The nanobody in this run covers a surface made mostly of beta strands on ribosomal protein S17, part of the small ribosomal subunit of an unclassified euryarchaeote. Valines and leucines lie exposed there among glutamates, arginines and a lysine.

Target sequence: MDVPIPTAPCADPKCPFHGRLPVRGQMLEGVVVSTRMQNTVVIERQYLRYIRKYQRYEKRTHRMNVHAPPCLGLQIGHRVLAMECRPLGKTVHFVAIHNQGVAG

Starting nanobody: QVQLVESGGGLVQSGDSLRLSCTASGRSISNMYMGWYRQAPGKRRELVADIGLFGSTIYADSVKGRFTISRDNTKDTVYLQMNSLKPEDTAVYYCNAYDILDRRNYWGKGTQVTVSS

Backbone model:
Amino acid sequence: MDVPIPTAPCADPKCPFHGRLPVRGQMLEGVVVSTRMQNTVVIERQYLRYIRKYQRYEKRTHRMNVHAPPCLGLQIGHRVLAMECRPLGKTVHFVAIHNQGVAG
Amino acid sequence: QVQLVESGGGLVQSGDSLRLSCTASGRSISNMYMGWYRQAPGKRRELVADIGLFGSTIYADSVKGRFTISRDNTKDTVYLQMNSLKPEDTAVYYCNAYDILDRRNYWGKGTQVTVSS
Repeated sequence: MDVPIPTAPCADPKCPFHGRLPVRGQMLEGVVVSTRMQNTVVIERQYLRYIRKYQRYEKRTHRMNVHAPPCLGLQIGHRVLAMECRPLGKTVHFVAIHNQGVAG
Repeated sequence: QVQLVESGGGLVQSGDSLRLSCTASGRSISNMYMGWYRQAPGKRRELVADIGLFGSTIYADSVKGRFTISRDNTKDTVYLQMNSLKPEDTAVYYCNAYDILDRRNYWGKGTQVTVSS
């Protein structure tokens, strides 16, 4: 993974850098829109869906829960990269790996 | 409030190149998905190119290999480099920004591109 390793330490066992959580598979980008949950953020991303019937793209958005290691310091408005991991909960299948608003 | 201003349109001949610019004011575009759309007379507005937060791009099939979208977040500007222009590319080109945090689409007023044969 070619993202910088965070300099802030953390004790989160689910941190891909400081804990034991392996990551692989799909990588997604998004913007943090909620930090109300403990160690979990909500990100929102826009994507384009091709509609074959009309031969055009439609804009769609998607919100998802992402595990947020404390070392990344995620806050609302930060641009983040997340990677797929084992299920950490019913709705949490991704973990943040990079915070563009925080230089690593 | 975000305002988008397009520039760089004009009348050119088939095979020529143009570069469109779209400058945002009001807020940084860093958290916005940016794109270019176009509308020819009598047709629906269609996607030309889209660029994501970290620079990933999507192009309409009709422009792949000829057009390049790019963004410069330090200047709050998005570009569309249009090469090998064809008469079929004649349209009003619109800049679009989607701001995730306020969940609003912003549109410019458009710039005319006319390609003569």

Numbering runs sequentially along each chain, not by an antibody scheme. Every structure and outcome here comes from computational prediction, and none is measured. Each round makes one or two swaps in the parent sequence, the best nanobody so far.

## Round 1: D102Y

D102Y yields a binder predicted to grip the target about as firmly as the parent sequence. Neither aspartate nor tyrosine makes lasting contact from this CDR3 position, which probably explains the indifference. The swap is not kept.

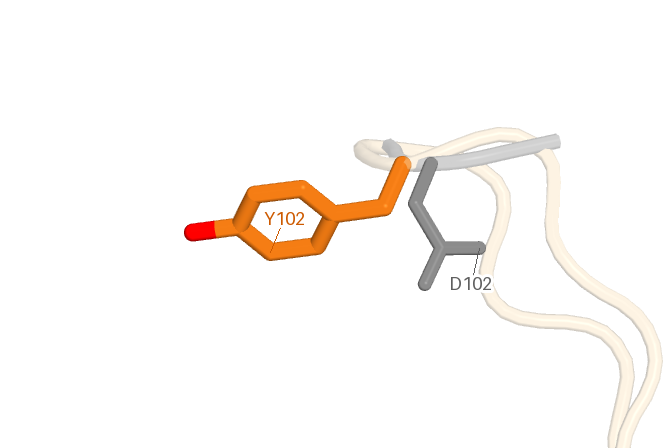
D102Y, with no target residue near enough to draw; close-ups show old side chains in gray, new ones in orange and target residues in blue. These views use one predicted model apiece and draw its polar contacts as dashes; the text goes by what most predictions agree on, which may be fewer bonds.

## Round 2: Y98F and I100Y

Together, Y98F and I100Y greatly destabilize the modelled complex. In CDR3, Tyr98 hydrogen-bonds to the target's Glu44 and rests against Gln46 and Thr61, while Ile100 touches target Val31, Glu44 and Arg45. The variant has no reliable placement, and either the missing hydroxyl or the added bulk could be responsible.

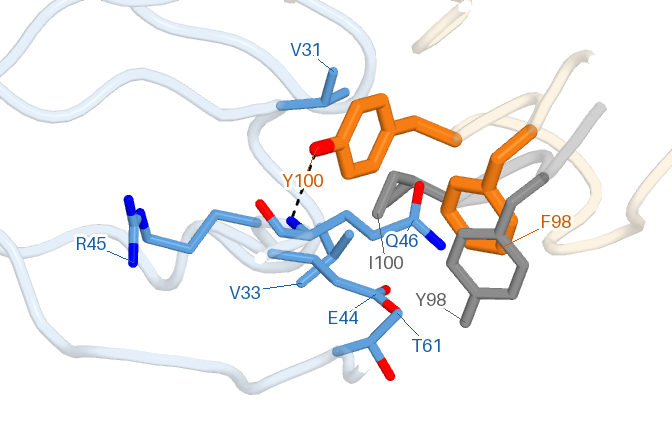
Y98F and I100Y beside target Val31, Glu44, Arg45 and Gln46.

## Round 3: L101P and R103Y

The L101P and R103Y variant's predicted grip is far looser than before. CDR3's Leu101 normally lies against target Val31 and Gly77, and Arg103 forms a salt bridge with target Glu44, despite the like-charged Arg63 nearby. Proline constrains the loop and tyrosine removes the charge, but with no dependable pose their effects cannot be separated.

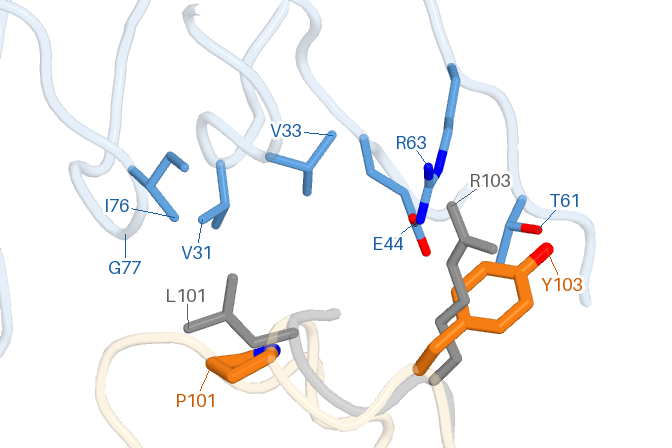
L101P and R103Y near target Val31, Glu44, Arg63 and Gly77.

## Round 4: F54S and R103F

F54S with R103F is predicted to leave a much poorer binder. Phe54, in CDR2, nestles among target Glu29, Arg79, Val80, Leu81 and Gln100, a space serine can hardly fill. The Arg103 salt bridge is also forfeited, so either swap may explain why the model finds no convincing fit.

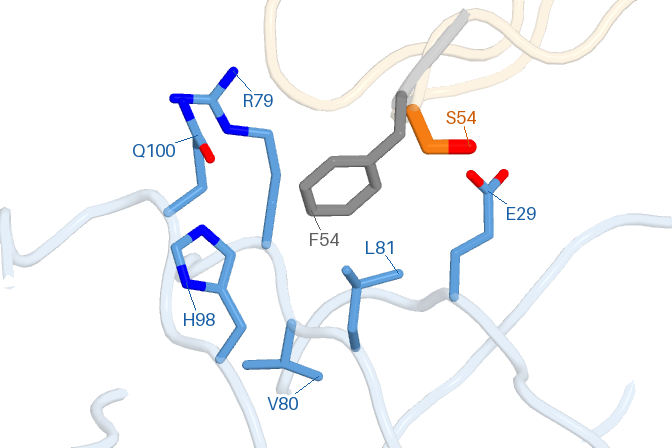
F54S, overlaid on the parent's pose, with target Glu29, Arg79, Val80 and Leu81.

## Round 5: L53H and Y98Q

Carrying L53H and Y98Q, the nanobody is a far weaker binder in the model. CDR2's Leu53 covers target Glu29, Gly30 and Val31, and its backbone hydrogen-bonds to Glu29. Both swaps put a more polar group where a leucine or a tyrosine ring packed, perhaps why the placement becomes uncertain.

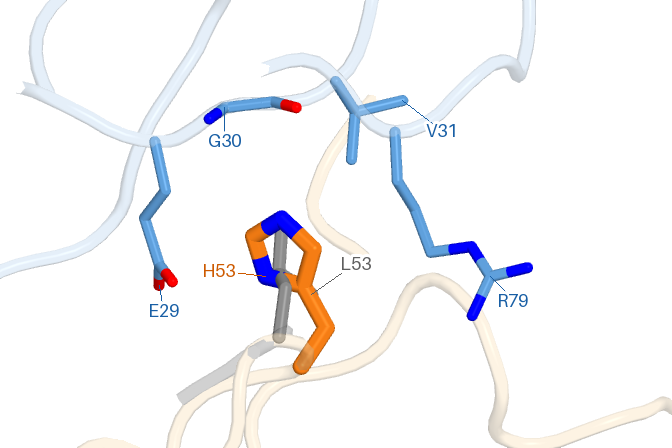
L53H, overlaid on the parent's pose, with target Glu29, Gly30 and Val31.

## Round 6: D50W and Y98G

With D50W and Y98G, predicted affinity falls steeply. Asp50, in CDR2, sits against target Leu48, where tryptophan may be too large, while glycine strips away the Tyr98 side chain. No trustworthy pose emerges to show which matters more.

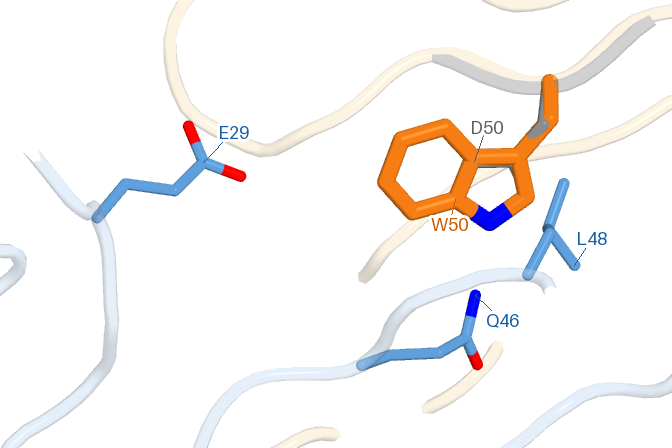
D50W, overlaid on the parent's pose, with target Gln46 and Leu48.

## Round 7: N105D

N105D yields a binder expected to hold the target about as firmly as its parent. In CDR3, Asn105's hydrogen bond to target Lys59 becomes a salt bridge, but the binder's Tyr33 loses its hydrogen bond to target Glu29. The changes may offset each other, and the starting sequence remains the parent.

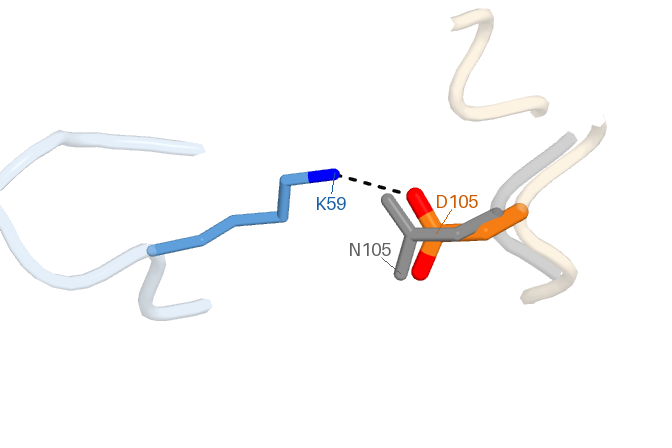
N105D beside target Lys59.

## Round 8: Y33Q and L101Y

Combining Y33Q and L101Y severely destabilizes the predicted complex, leaving no credible pose. Tyr33, in CDR1, hydrogen-bonds to target Glu29 and the backbone of Gln46, and leans on Arg45 and Gln46. Glutamine gives up that broad ring, while tyrosine at binder position 101 may crowd target Val31 and Gly77.

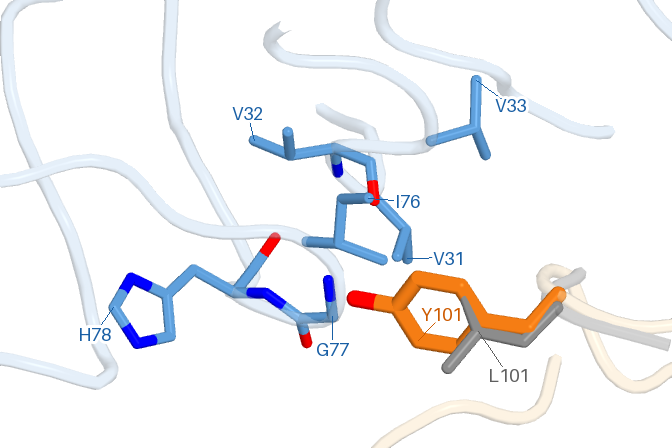
L101Y, overlaid on the parent's pose, with target Val31, Val33 and Gly77.

## Round 9: Y33W and Y98F

With Y33W and Y98F, the computed grip is much looser than before. Both positions stay aromatic, but they lose the hydroxyls suited to bonding with target Glu29 and Glu44. The variant cannot be placed with confidence, and this round alone cannot assign blame.

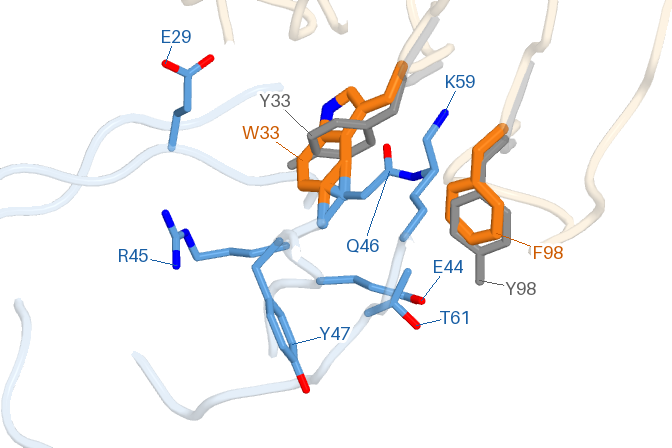
Y33W and Y98F near target Glu29, Glu44, Arg45 and Gln46.

## Round 10: F54D and Y98E

F54D plus Y98E is predicted to make a far poorer binder. Each trades a packed ring for an acid, near target Glu29 and Glu44 respectively. Charge repulsion and lost packing are both plausible causes, though the pose is too uncertain to tell.

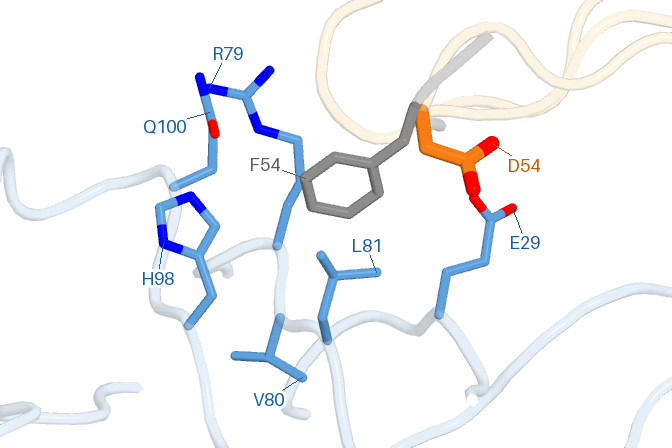
F54D, overlaid on the parent's pose, with target Glu29, Arg79 and Leu81.

## Round 11: L101F

The L101F variant is a much weaker binder in the prediction, with no settled pose. Since this swap comes alone, hydrophobicity seems insufficient here: the spot by target Val31 and Gly77 apparently suits a branched leucine better than a rigid ring. The same problem could have contributed in round 8.

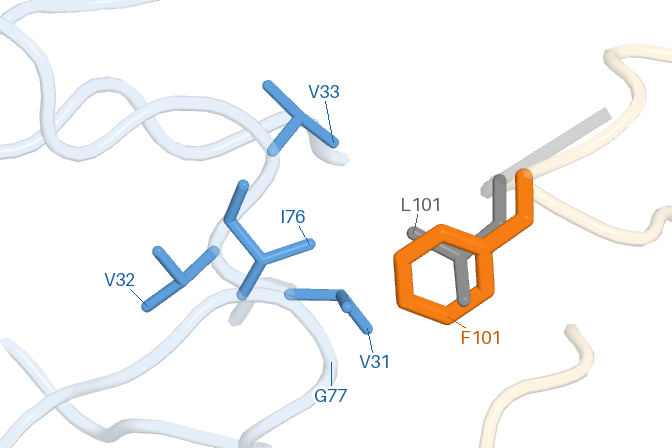
L101F near target Val31, Val33 and Gly77.

## Round 12: I100G and N105D

For I100G with N105D, predicted affinity rises sharply. Ile100's packing against target Val31, Glu44 and Arg45 gives way to a hydrogen bond from the Gly100 backbone to target Arg63, and Asp105 again pairs with target Lys59.

The interface shifts elsewhere too. The binder's Leu53 now touches Arg79, its Tyr98 packs against Glu44, and its framework Asp61 hydrogen-bonds to Tyr50. Meanwhile, binder Tyr33 loses its bond to Glu29, and Leu101 slips off Val31.

N105D alone made little difference, so glycine probably matters, perhaps by letting CDR3 settle closer. It is never tried alone, however, and may need the aspartate. Both swaps enter the parent sequence.

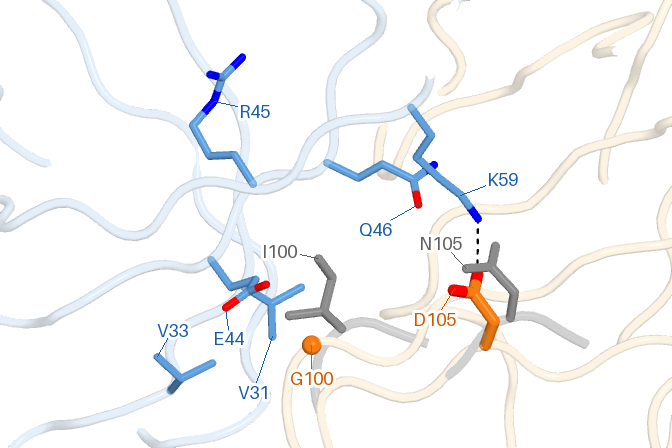
I100G and N105D with target Val31, Glu44, Arg45 and Lys59.

## Round 13: Y98G

Y98G yields a binder predicted to grip far less firmly than the new parent. Tyrosine's hydrogen bond to target Glu44 and its packing on Glu44, Gln46 and Thr61 disappear, and glycine only grazes Gln46 and Lys59. The binder's Asp50 also loses a hydrogen bond to Gln46. New CDR1 contacts with target Arg79 and Glu29 apparently cannot compensate.

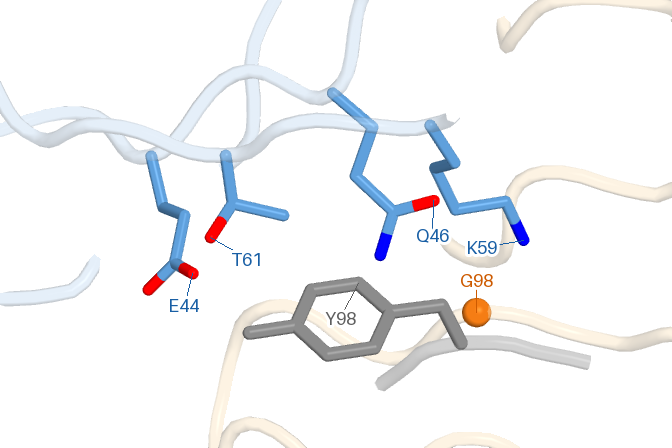
Y98G with target Glu44, Gln46, Lys59 and Thr61.

## Round 14: Y33W

Y33W stabilizes the modelled complex. Tryptophan gives up tyrosine's bond to the backbone of target Gln46, but keeps the packing on Arg45 and Gln46, extends over Gly30 and Val31, and restores a hydrogen bond to Glu29. The binder's Leu101 also regains target Val31.

The larger ring seems to cover more of the strands while still offering a hydrogen-bond donor. That casts suspicion on Y98F in round 9, although the parent was different then. Trp33 is carried forward.

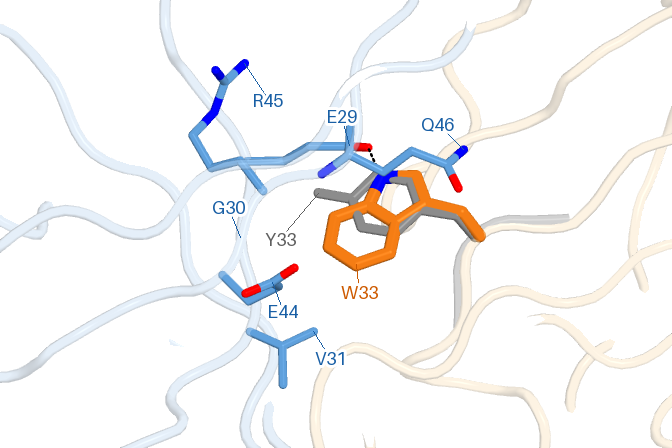
Y33W with target Glu29, Gly30, Val31, Arg45 and Gln46.

## Round 15: Y98E

The Y98E variant's predicted grip is far looser than before, and its placement is unreliable. Glutamate replaces a hydrogen-bond donor with a negative charge beside target Glu44. Repulsion may contribute, but glycine also fared badly, so losing the tyrosine may be enough.

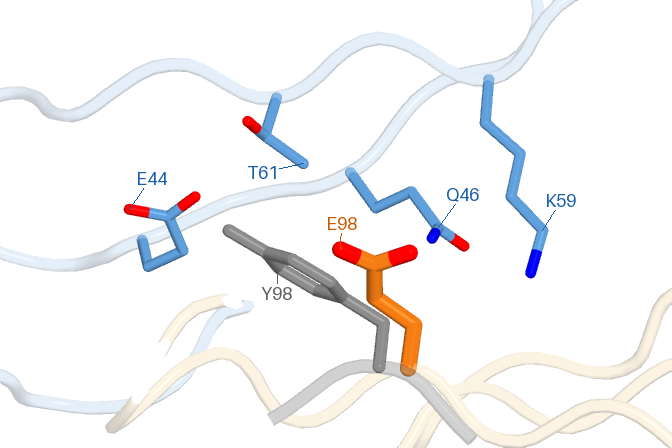
Y98E near target Glu44, Gln46, Lys59 and Thr61.

## Round 16: L53F and N96F

L53F with N96F is predicted to leave a much poorer binder, with no clear pose. A ring may fit badly where Leu53 lies against target Glu29, Gly30, Val31 and Arg79. In CDR3, phenylalanine also cannot reproduce Asn96's hydrogen bond to target Lys59. Either could account for the loss.

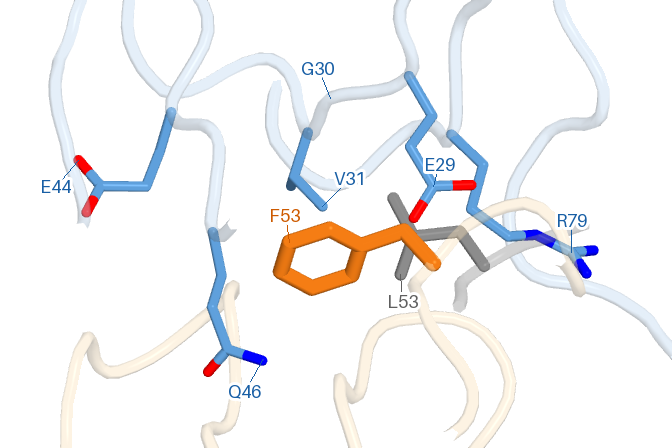
L53F, overlaid on the parent's pose, with target Glu29, Gly30, Val31 and Arg79.

## Round 17: F54G

F54G makes a far weaker binder in the model, again without a firm placement. It removes the ring resting among target Glu29, Arg79, Val80, Leu81, His98 and Gln100. Serine and aspartate here also accompanied large losses, suggesting that this patch needs a large nonpolar group.

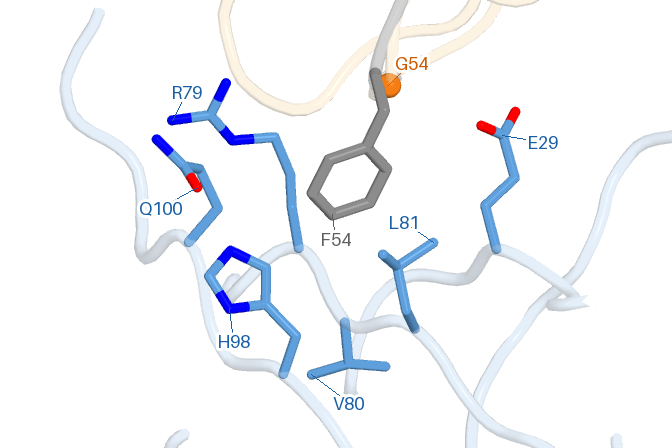
F54G, overlaid on the parent's pose, with target Arg79, Val80, Leu81 and His98.

## What this target wants

The best design is the round 14 nanobody, carrying Y33W, I100G and N105D. It is predicted to bind far better than the start, with a confidently modelled interface.

Final nanobody: QVQLVESGGGLVQSGDSLRLSCTASGRSISNMWMGWYRQAPGKRRELVADIGLFGSTIYADSVKGRFTISRDNTKDTVYLQMNSLKPEDTAVYYCNAYDGLDRRDYWGKGTQVTVSS

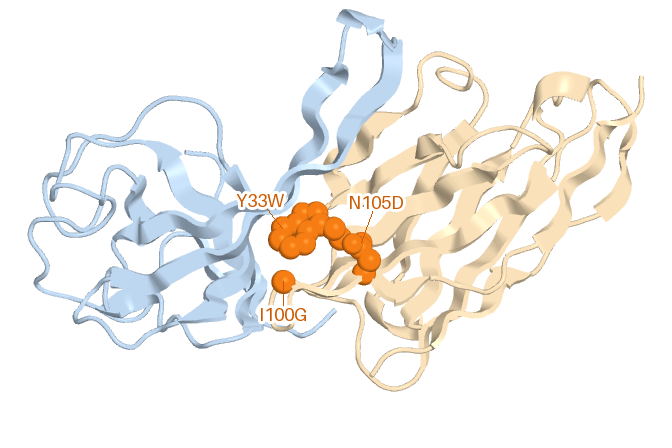
The final complex, with the target pale blue, the binder pale orange and side chains that differ from the start as orange spheres.

The predictions favor an interface anchored by the binder's Trp33 across target Glu29 to Val31, Phe54 by target Arg79 to Leu81, and Tyr98 bonded to target Glu44. In CDR3, they favor leucine at 101 and a flexible glycine at 100, together with an aspartate at 105 facing target Lys59. The binder's Asp50, Leu53, Asn96 and Arg103 look worth keeping, though each was changed only in a pair, while position 102 tolerates tyrosine.

The predictions argue against shrinking binder positions 54 or 98, putting an acid at 98, or placing a ring at 101. Even dropping Tyr98's hydroxyl looks risky.